# Mutating a nanobody against cyclin Cig2

The target was the cyclin N-terminal domain of the G2/mitotic-specific cyclin Cig2 from Schizosaccharomyces pombe.

Target sequence: EIFEYIRKLDLKCLPNPKYMDQQKELTWKMREILNEWLVEIHSNFCLMPETLYLAVNIIDRFLSRRSCSLSKFQLTGITALLIASKYEEVMCPSIQNFVYMTDGAFTVEDVCVAERYMLNVLNFDLS

Starting nanobody sequence: DVQLVESGGGLVQPGGSLRLSCAASGFTASALAMGWFRQAPGKEREFIGAINRGGGRTYYAVSEKGRFTISRDNSKNTLYLQMNSLRPEDTAVYYCAASLNFRALRRESHVAYWGQGTLVTVSS

Predicted starting complex, target first:
Amino acid sequence: EIFEYIRKLDLKCLPNPKYMDQQKELTWKMREILNEWLVEIHSNFCLMPETLYLAVNIIDRFLSRRSCSLSKFQLTGITALLIASKYEEVMCPSIQNFVYMTDGAFTVEDVCVAERYMLNVLNFDLS
Amino acid sequence: DVQLVESGGGLVQPGGSLRLSCAASGFTASALAMGWFRQAPGKEREFIGAINRGGGRTYYAVSEKGRFTISRDNSKNTLYLQMNSLRPEDTAVYYCAASLNFRALRRESHVAYWGQGTLVTVSS
Repeated sequence: EIFEYIRKLDLKCLPNPKYMDQQKELTWKMREILNEWLVEIHSNFCLMPETLYLAVNIIDRFLSRRSCSLSKFQLTGITALLIASKYEEVMCPSIQNFVYMTDGAFTVEDVCVAERYMLNVLNFDLS
Repeated sequence: DVQLVESGGGLVQPGGSLRLSCAASGFTASALAMGWFRQAPGKEREFIGAINRGGGRTYYAVSEKGRFTISRDNSKNTLYLQMNSLRPEDTAVYYCAASLNFRALRRESHVAYWGQGTLVTVSS
């Protein structure tokens, strides 16, 4: 009874736990690799734990709603961390710092476009 | 399905050179960082080096600096390893690897895709 209410809220506000079955190019192994990379960036930037938790949630919610190519997966991850940082941090690192961590894979413009797209997909509903 | 297929291995004399190739299929090569590992008989697989998605940045294990060159041609979905001044201790199975990013390739557990390997034997 209370579990059903909590579960309804979880389904409404939380990602689909089986979303990877619907992803053509991604696997849970790749998701784990992305997480480890985000942990390294989080540590390097001295971000709060809440920022990493929100970033992981953003990624999982986004991937529950949209398919993502391998070529955009790292971009999705770094952009989610940027979004989470803007929301949780008193002093958010600059976008250039986030782009630097991609080792030349993406530009500032790529991240800006991705940020707008991801926020639109999530209906600006950050928890 | 993602596949990595190495070629170019064989027998070479000490002091010689050899160029390995790795053909990638099932993804656009520019989607992933790529690199090389090797495994000598009775030893653990060791990292040789990696190259980023665009091909502009490389990283090499310290022990291999100066003898090996990694490059890629994204128009052909192919990764290369040029090996010079080969020594008997370079005898190993050489593996192509791919993963999400440049830094993941430094750790075997973070490699997403492996090739089947190509044997290089350095011997008189």

All structures and binding changes below were computed predictions, not measurements.

## 1. R53W + S99D + A104L

In the starting binder, R53 of CDR2 hydrogen-bonded to the backbone of target S71 and packed against target S71, A105 and F106. In CDR3, S99 and A104 only grazed target I33.

Following R53W + S99D + A104L, the binder was predicted to bind far more weakly, so the starting sequence remained the working design. No reliable pose emerged, leaving no contacts to show which mutation was responsible.

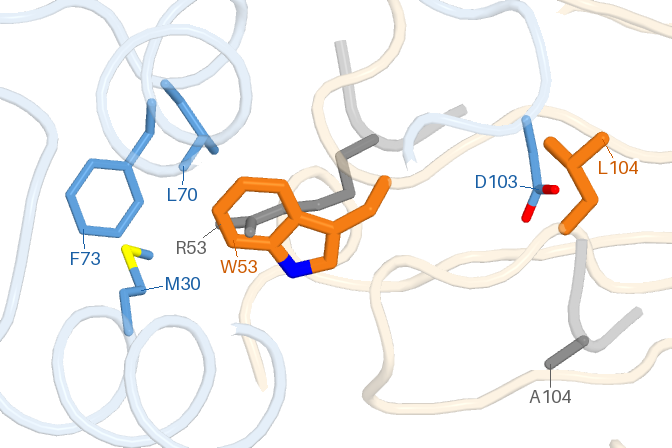
R53W and A104L near target M30, L70, F73 and D103, with the old binder laid onto the new pose (old side chains gray, new ones orange, target residues blue). Only one of the repeated predictions is pictured each time, with dashes for its possible hydrogen bonds; the description keeps to bonds found in a majority of the models.

## 2. R57N + S99T + R103S

Binder R57 (CDR2) and R103 (CDR3) each formed a salt bridge with target D103, while binder S99 brushed target I33.

Modelled with the target, this variant seemed a weaker binder and was dropped. Binder N57 hydrogen-bonded to target D103, while T99 and S103 made only glancing contact with target I33 and E40, respectively. Removing two positive charges from around the aspartate was the likely cost, despite a new salt bridge from binder R106 to target E40.

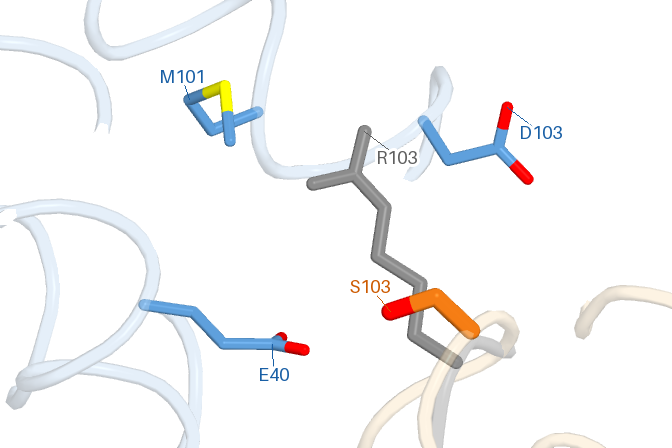
R103S with target E40, M101 and D103.

## 3. S99T

Alone, S99T added a methyl group to a binder residue that scarcely reached target I33.

The predicted interface became neither stronger nor weaker, and the working design stood. The threonine touched target I33 just as lightly, and new contacts elsewhere, with target L70, E36 and E40, brought no evident benefit.

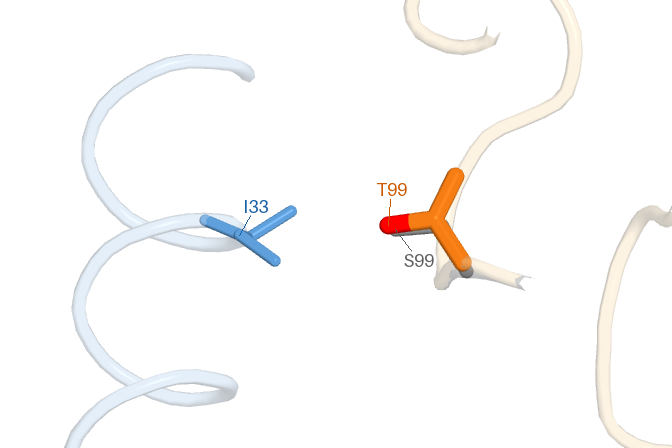
S99T beside target I33.

## 4. A31M + N101V + V111M

Binder A31 (CDR1) rested on target L70 and S71. In CDR3, N101 lay against target W37, and V111 skimmed target K29 and I33.

With these mutations, the binder was expected to bind less avidly, and none was kept. Binder V101 packed against target I33, W37 and Q74, and M111 stayed peripheral. However, binder M31 and R53 no longer contacted target S71, and binder L100 lost target M30. The bulkier methionine may have disturbed the fit around S71, though it was not tested alone.

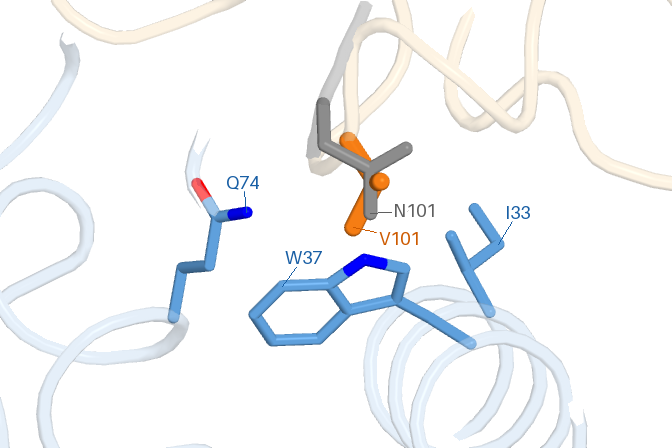
N101V with target I33, W37 and Q74.

## 5. A104L + H110Y

In the binder's CDR3, A104 grazed target I33 and H110 packed against target E36.

Following A104L + H110Y, predicted binding was stronger, and this variant became the working design. Binder L104 reached target W37, and Y110 both packed against and hydrogen-bonded to target E36. Binder N101 also gained hydrogen bonds to target Q74 and D103. Leucine offers nonpolar surface to a tryptophan ring, and a tyrosine hydroxyl suits a carboxylate, so either mutation could have helped.

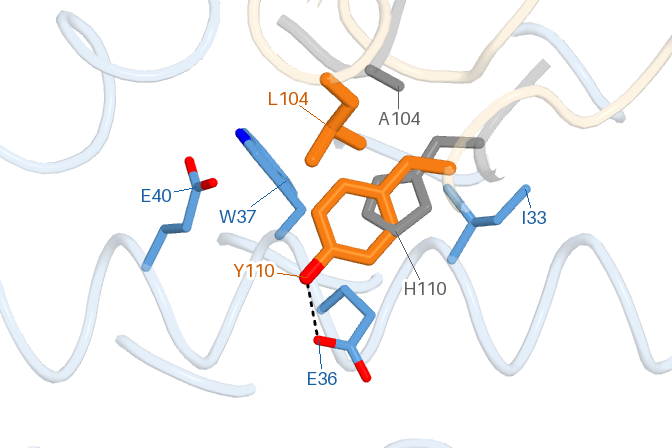
H110Y and A104L with target I33, E36, W37 and E40.

## 6. N101H + F102R + S109E

Binder N101 touched target W37 and hydrogen-bonded to target Q74 and D103. Also in CDR3, F102 lay against target D103, and S109 made a backbone hydrogen bond to target K29.

The modelled variant appeared to be a stronger binder, and all three mutations were carried forward. Binder H101 packed against target W37 and D103 and hydrogen-bonded to the backbone of target M101. Binder R102 formed a salt bridge with target D103, E109 kept its backbone bond, and L100 gained one to target Q74. Arginine plausibly suited the aspartate better than phenylalanine had, although its contribution was not isolated.

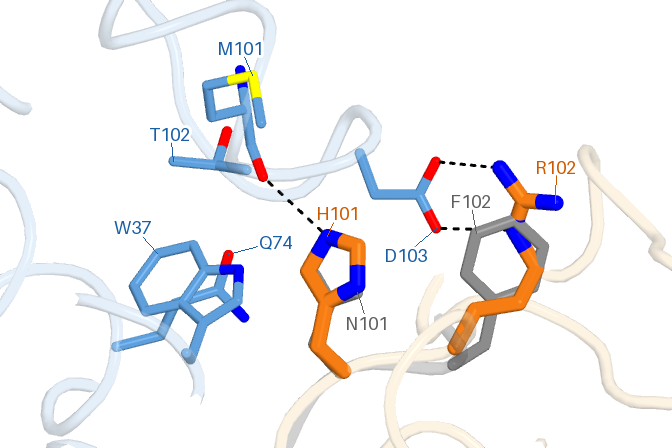
N101H and F102R with target W37, Q74, M101, T102 and D103.

## 7. S99T

S99T was tried again in the new working design, where binder S99 still only brushed target I33.

This time the predicted interface became stronger, and T99 was kept. The contacts were unchanged and did not explain the gain. The contrast with variant 3 suggested that the mutation's effect depended on the surrounding CDR3 sequence.

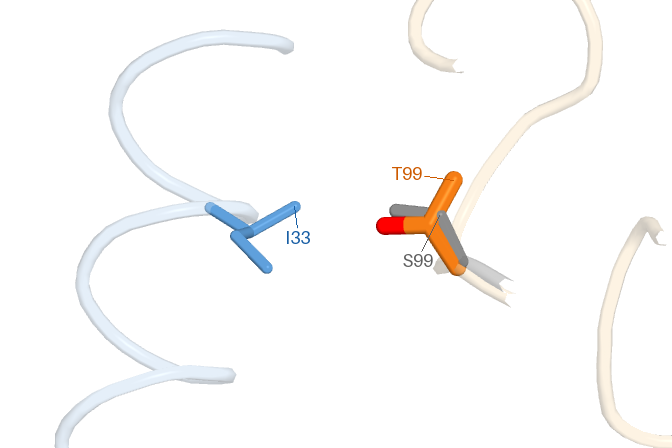
S99T next to target I33.

## 8. R53H + R57N + L104K

Binder R53 contacted target S71, A105 and F106, binder R57 formed a salt bridge with target D103, and binder L104 leaned on target W37.

With these mutations, the binder was predicted to bind less avidly, and the variant was discarded. Binder H53 kept target A105 and hydrogen-bonded to target Q74, but lost S71 and F106. Binder N57 made only a hydrogen bond to target D103. Binder K104 packed against target E36 and W37 and formed a salt bridge with E40, but shortening the two CDR2 arginines may have outweighed this.

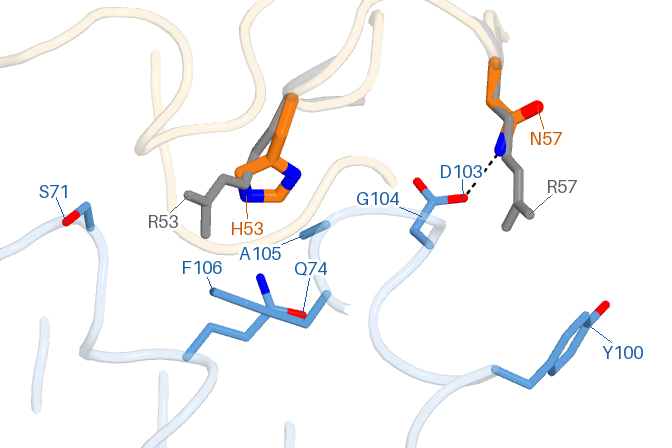
R53H and R57N with target S71, Q74, D103, A105 and F106.

## 9. G54V + G56T + R103S

Binder G54 and G56 (CDR2) had no stable contact with the target, and by now neither did binder R103.

Following these mutations, computed binding was stronger, and the variant became the working design. Binder V54 packed against target G104, binder S103 hydrogen-bonded to target E40, and T56 still had no lasting partner. Either new contact may have helped. Unlike in variant 2, R103S sacrificed no salt bridge, and binder R57 and R102 remained to pair with target D103.

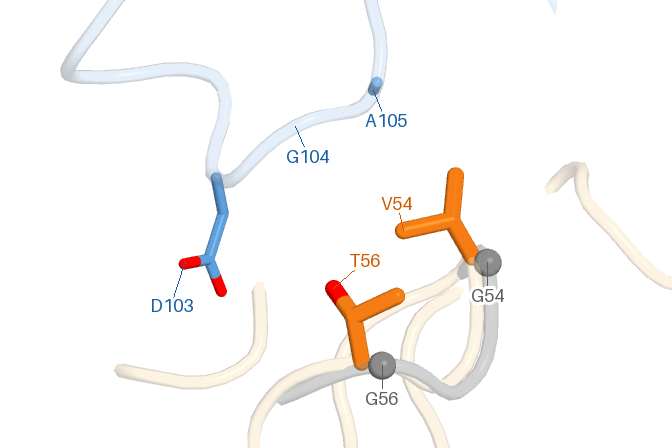
G54V and G56T with target D103, G104 and A105.

## 10. N52E + T99I + L104V

Binder N52 (CDR2) packed against target D103 and hydrogen-bonded to its backbone. Binder T99 grazed target I33, and L104 rested on target E36 and W37.

When modelled, this variant seemed a far weaker binder and was rejected. It could not be placed reliably on the target. Repulsion between the new glutamate and target D103 was one possible cause, but no contacts could confirm it.

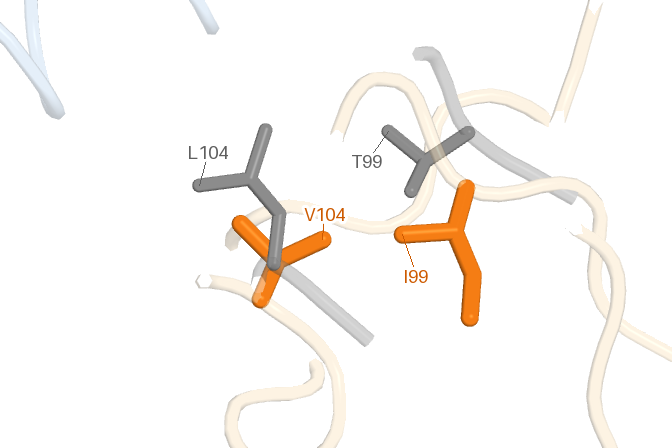
L104V and T99I, with the old binder laid onto the new pose and no target residue near enough to draw.

## 11. L100T + R102T + Y110R

Binder L100 (CDR3) nestled among target M30, L34, W37 and Q74, with a backbone hydrogen bond to Q74. Binder R102 paired with target D103, and Y110 hydrogen-bonded to target E36.

Under these mutations, the predicted interface became much weaker, and the working design stood. Binder T100 touched only target I33, and binder T102 hardly reached target D103. Binder R110 formed salt bridges with target E36 and E40, but these apparently could not replace the lost hydrophobic packing and aspartate pairing.

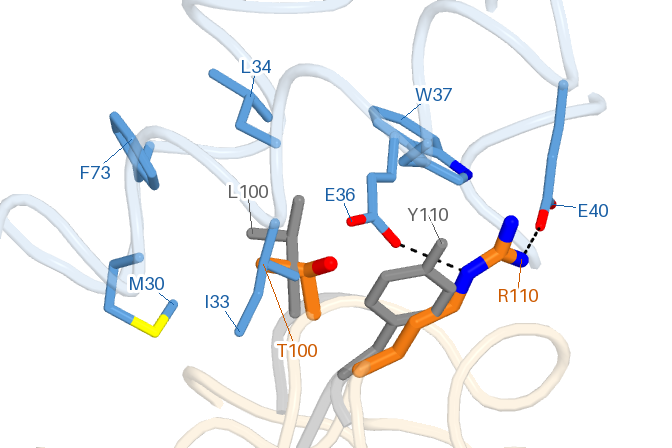
L100T and Y110R with target M30, I33, L34, E36, W37, E40 and F73.

## 12. L32Y

Binder L32, in CDR1, packed against target L70.

With L32Y, the binder was expected to bind less avidly, so leucine stayed. The tyrosine kept target L70 and added M30, while contacts appeared elsewhere with target Y100 and E36. These gains did not explain the decline, and showed that more contacts need not mean better predicted binding.

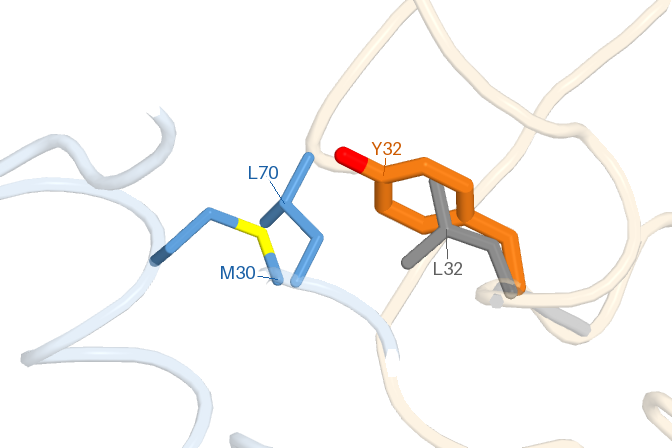
L32Y with target M30 and L70.

## 13. R53G + H101M + Y113W

Binder R53 held target S71, A105 and F106. Binder H101 contacted target W37, D103 and the M101 backbone, and binder Y113 (CDR3) lay against target M30.

Following these mutations, predicted binding was weaker, and none was retained. Binder G53 made no stable contact, and its neighbours N52 and V54 lost packing against target D103 and G104. The new methionine touched target L34, W37 and Q74 but lacked histidine's hydrogen bond, while binder W113 added target L70. A looser hold on the target's D103–F106 loop probably outweighed the new packing.

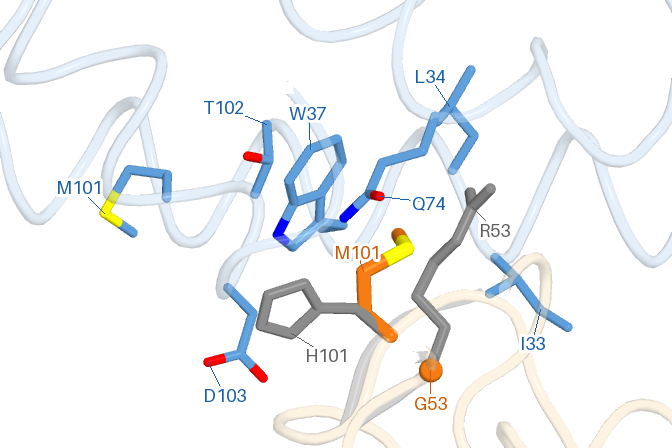
H101M and R53G with target L34, W37, Q74, M101 and D103.

## 14. A31L + H101L + S103K

Binder A31 touched target L70 and S71, binder H101 engaged target W37, M101 and D103, and binder S103 hydrogen-bonded to target E40.

The modelled variant seemed a far weaker binder and was dropped. Without a dependable pose, the cause remained unknown. Crowding at binder position 31 and loss of the histidine's hydrogen bond were possibilities consistent with variants 4 and 13.

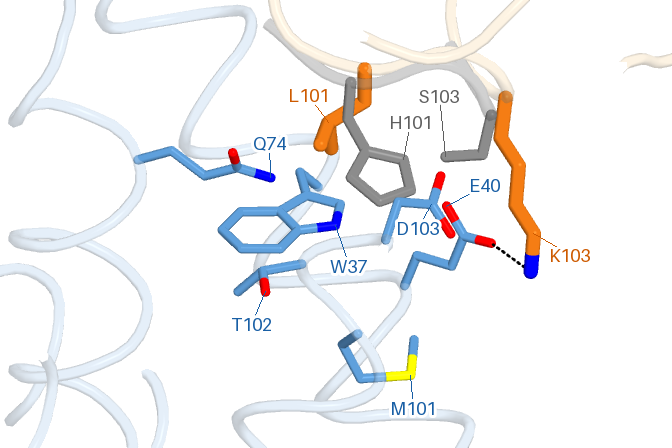
H101L and S103K with target W37, E40, Q74, M101, T102 and D103.

## The final design

Variant 9 was the best overall, with a confidently modelled interface and far stronger predicted binding than the start. It carried G54V + G56T + S99T + N101H + F102R + R103S + A104L + S109E + H110Y.

Final sequence: DVQLVESGGGLVQPGGSLRLSCAASGFTASALAMGWFRQAPGKEREFIGAINRVGTRTYYAVSEKGRFTISRDNSKNTLYLQMNSLRPEDTAVYYCAATLHRSLLRREEYVAYWGQGTLVTVSS

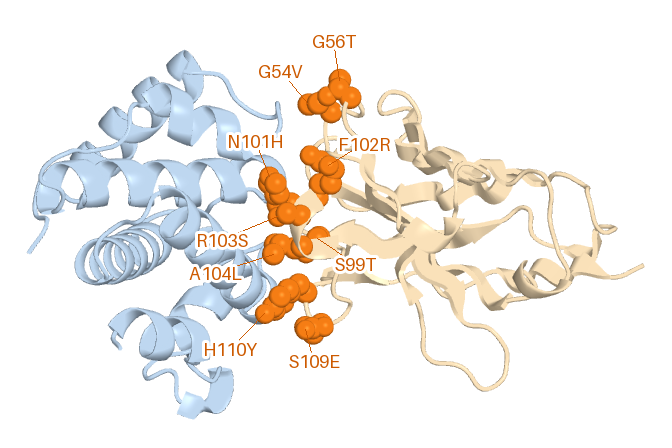
The final complex, with the target pale blue, the binder pale orange and side chains that differ from the start as orange spheres.

## What the predictions favored

Against the target's helices, the predictions favored leucines in CDR3: binder L100 against target M30, L34 and W37, and binder L104 against target W37. Around these they favored hydrogen-bonding side chains, namely binder H101 for the target M101 backbone, S103 for target E40 and Y110 for target E36.

At the target's loop, they favored binder N52, R57 and R102 around the acidic D103, with binder V54 against target G104 and the long R53 spanning target S71, A105 and F106. Beside target L70, they favored a small binder A31 and an aliphatic L32.

Most of these preferences were inferred from grouped mutations. Only the cost of L32Y and the context-dependent benefit of S99T were isolated. With that caution, the binder changes to avoid were added bulk at 31 or 32, negative charge at 52, loss of arginine at 53 or 57, a small polar residue at 100, and nonpolar replacements at 101.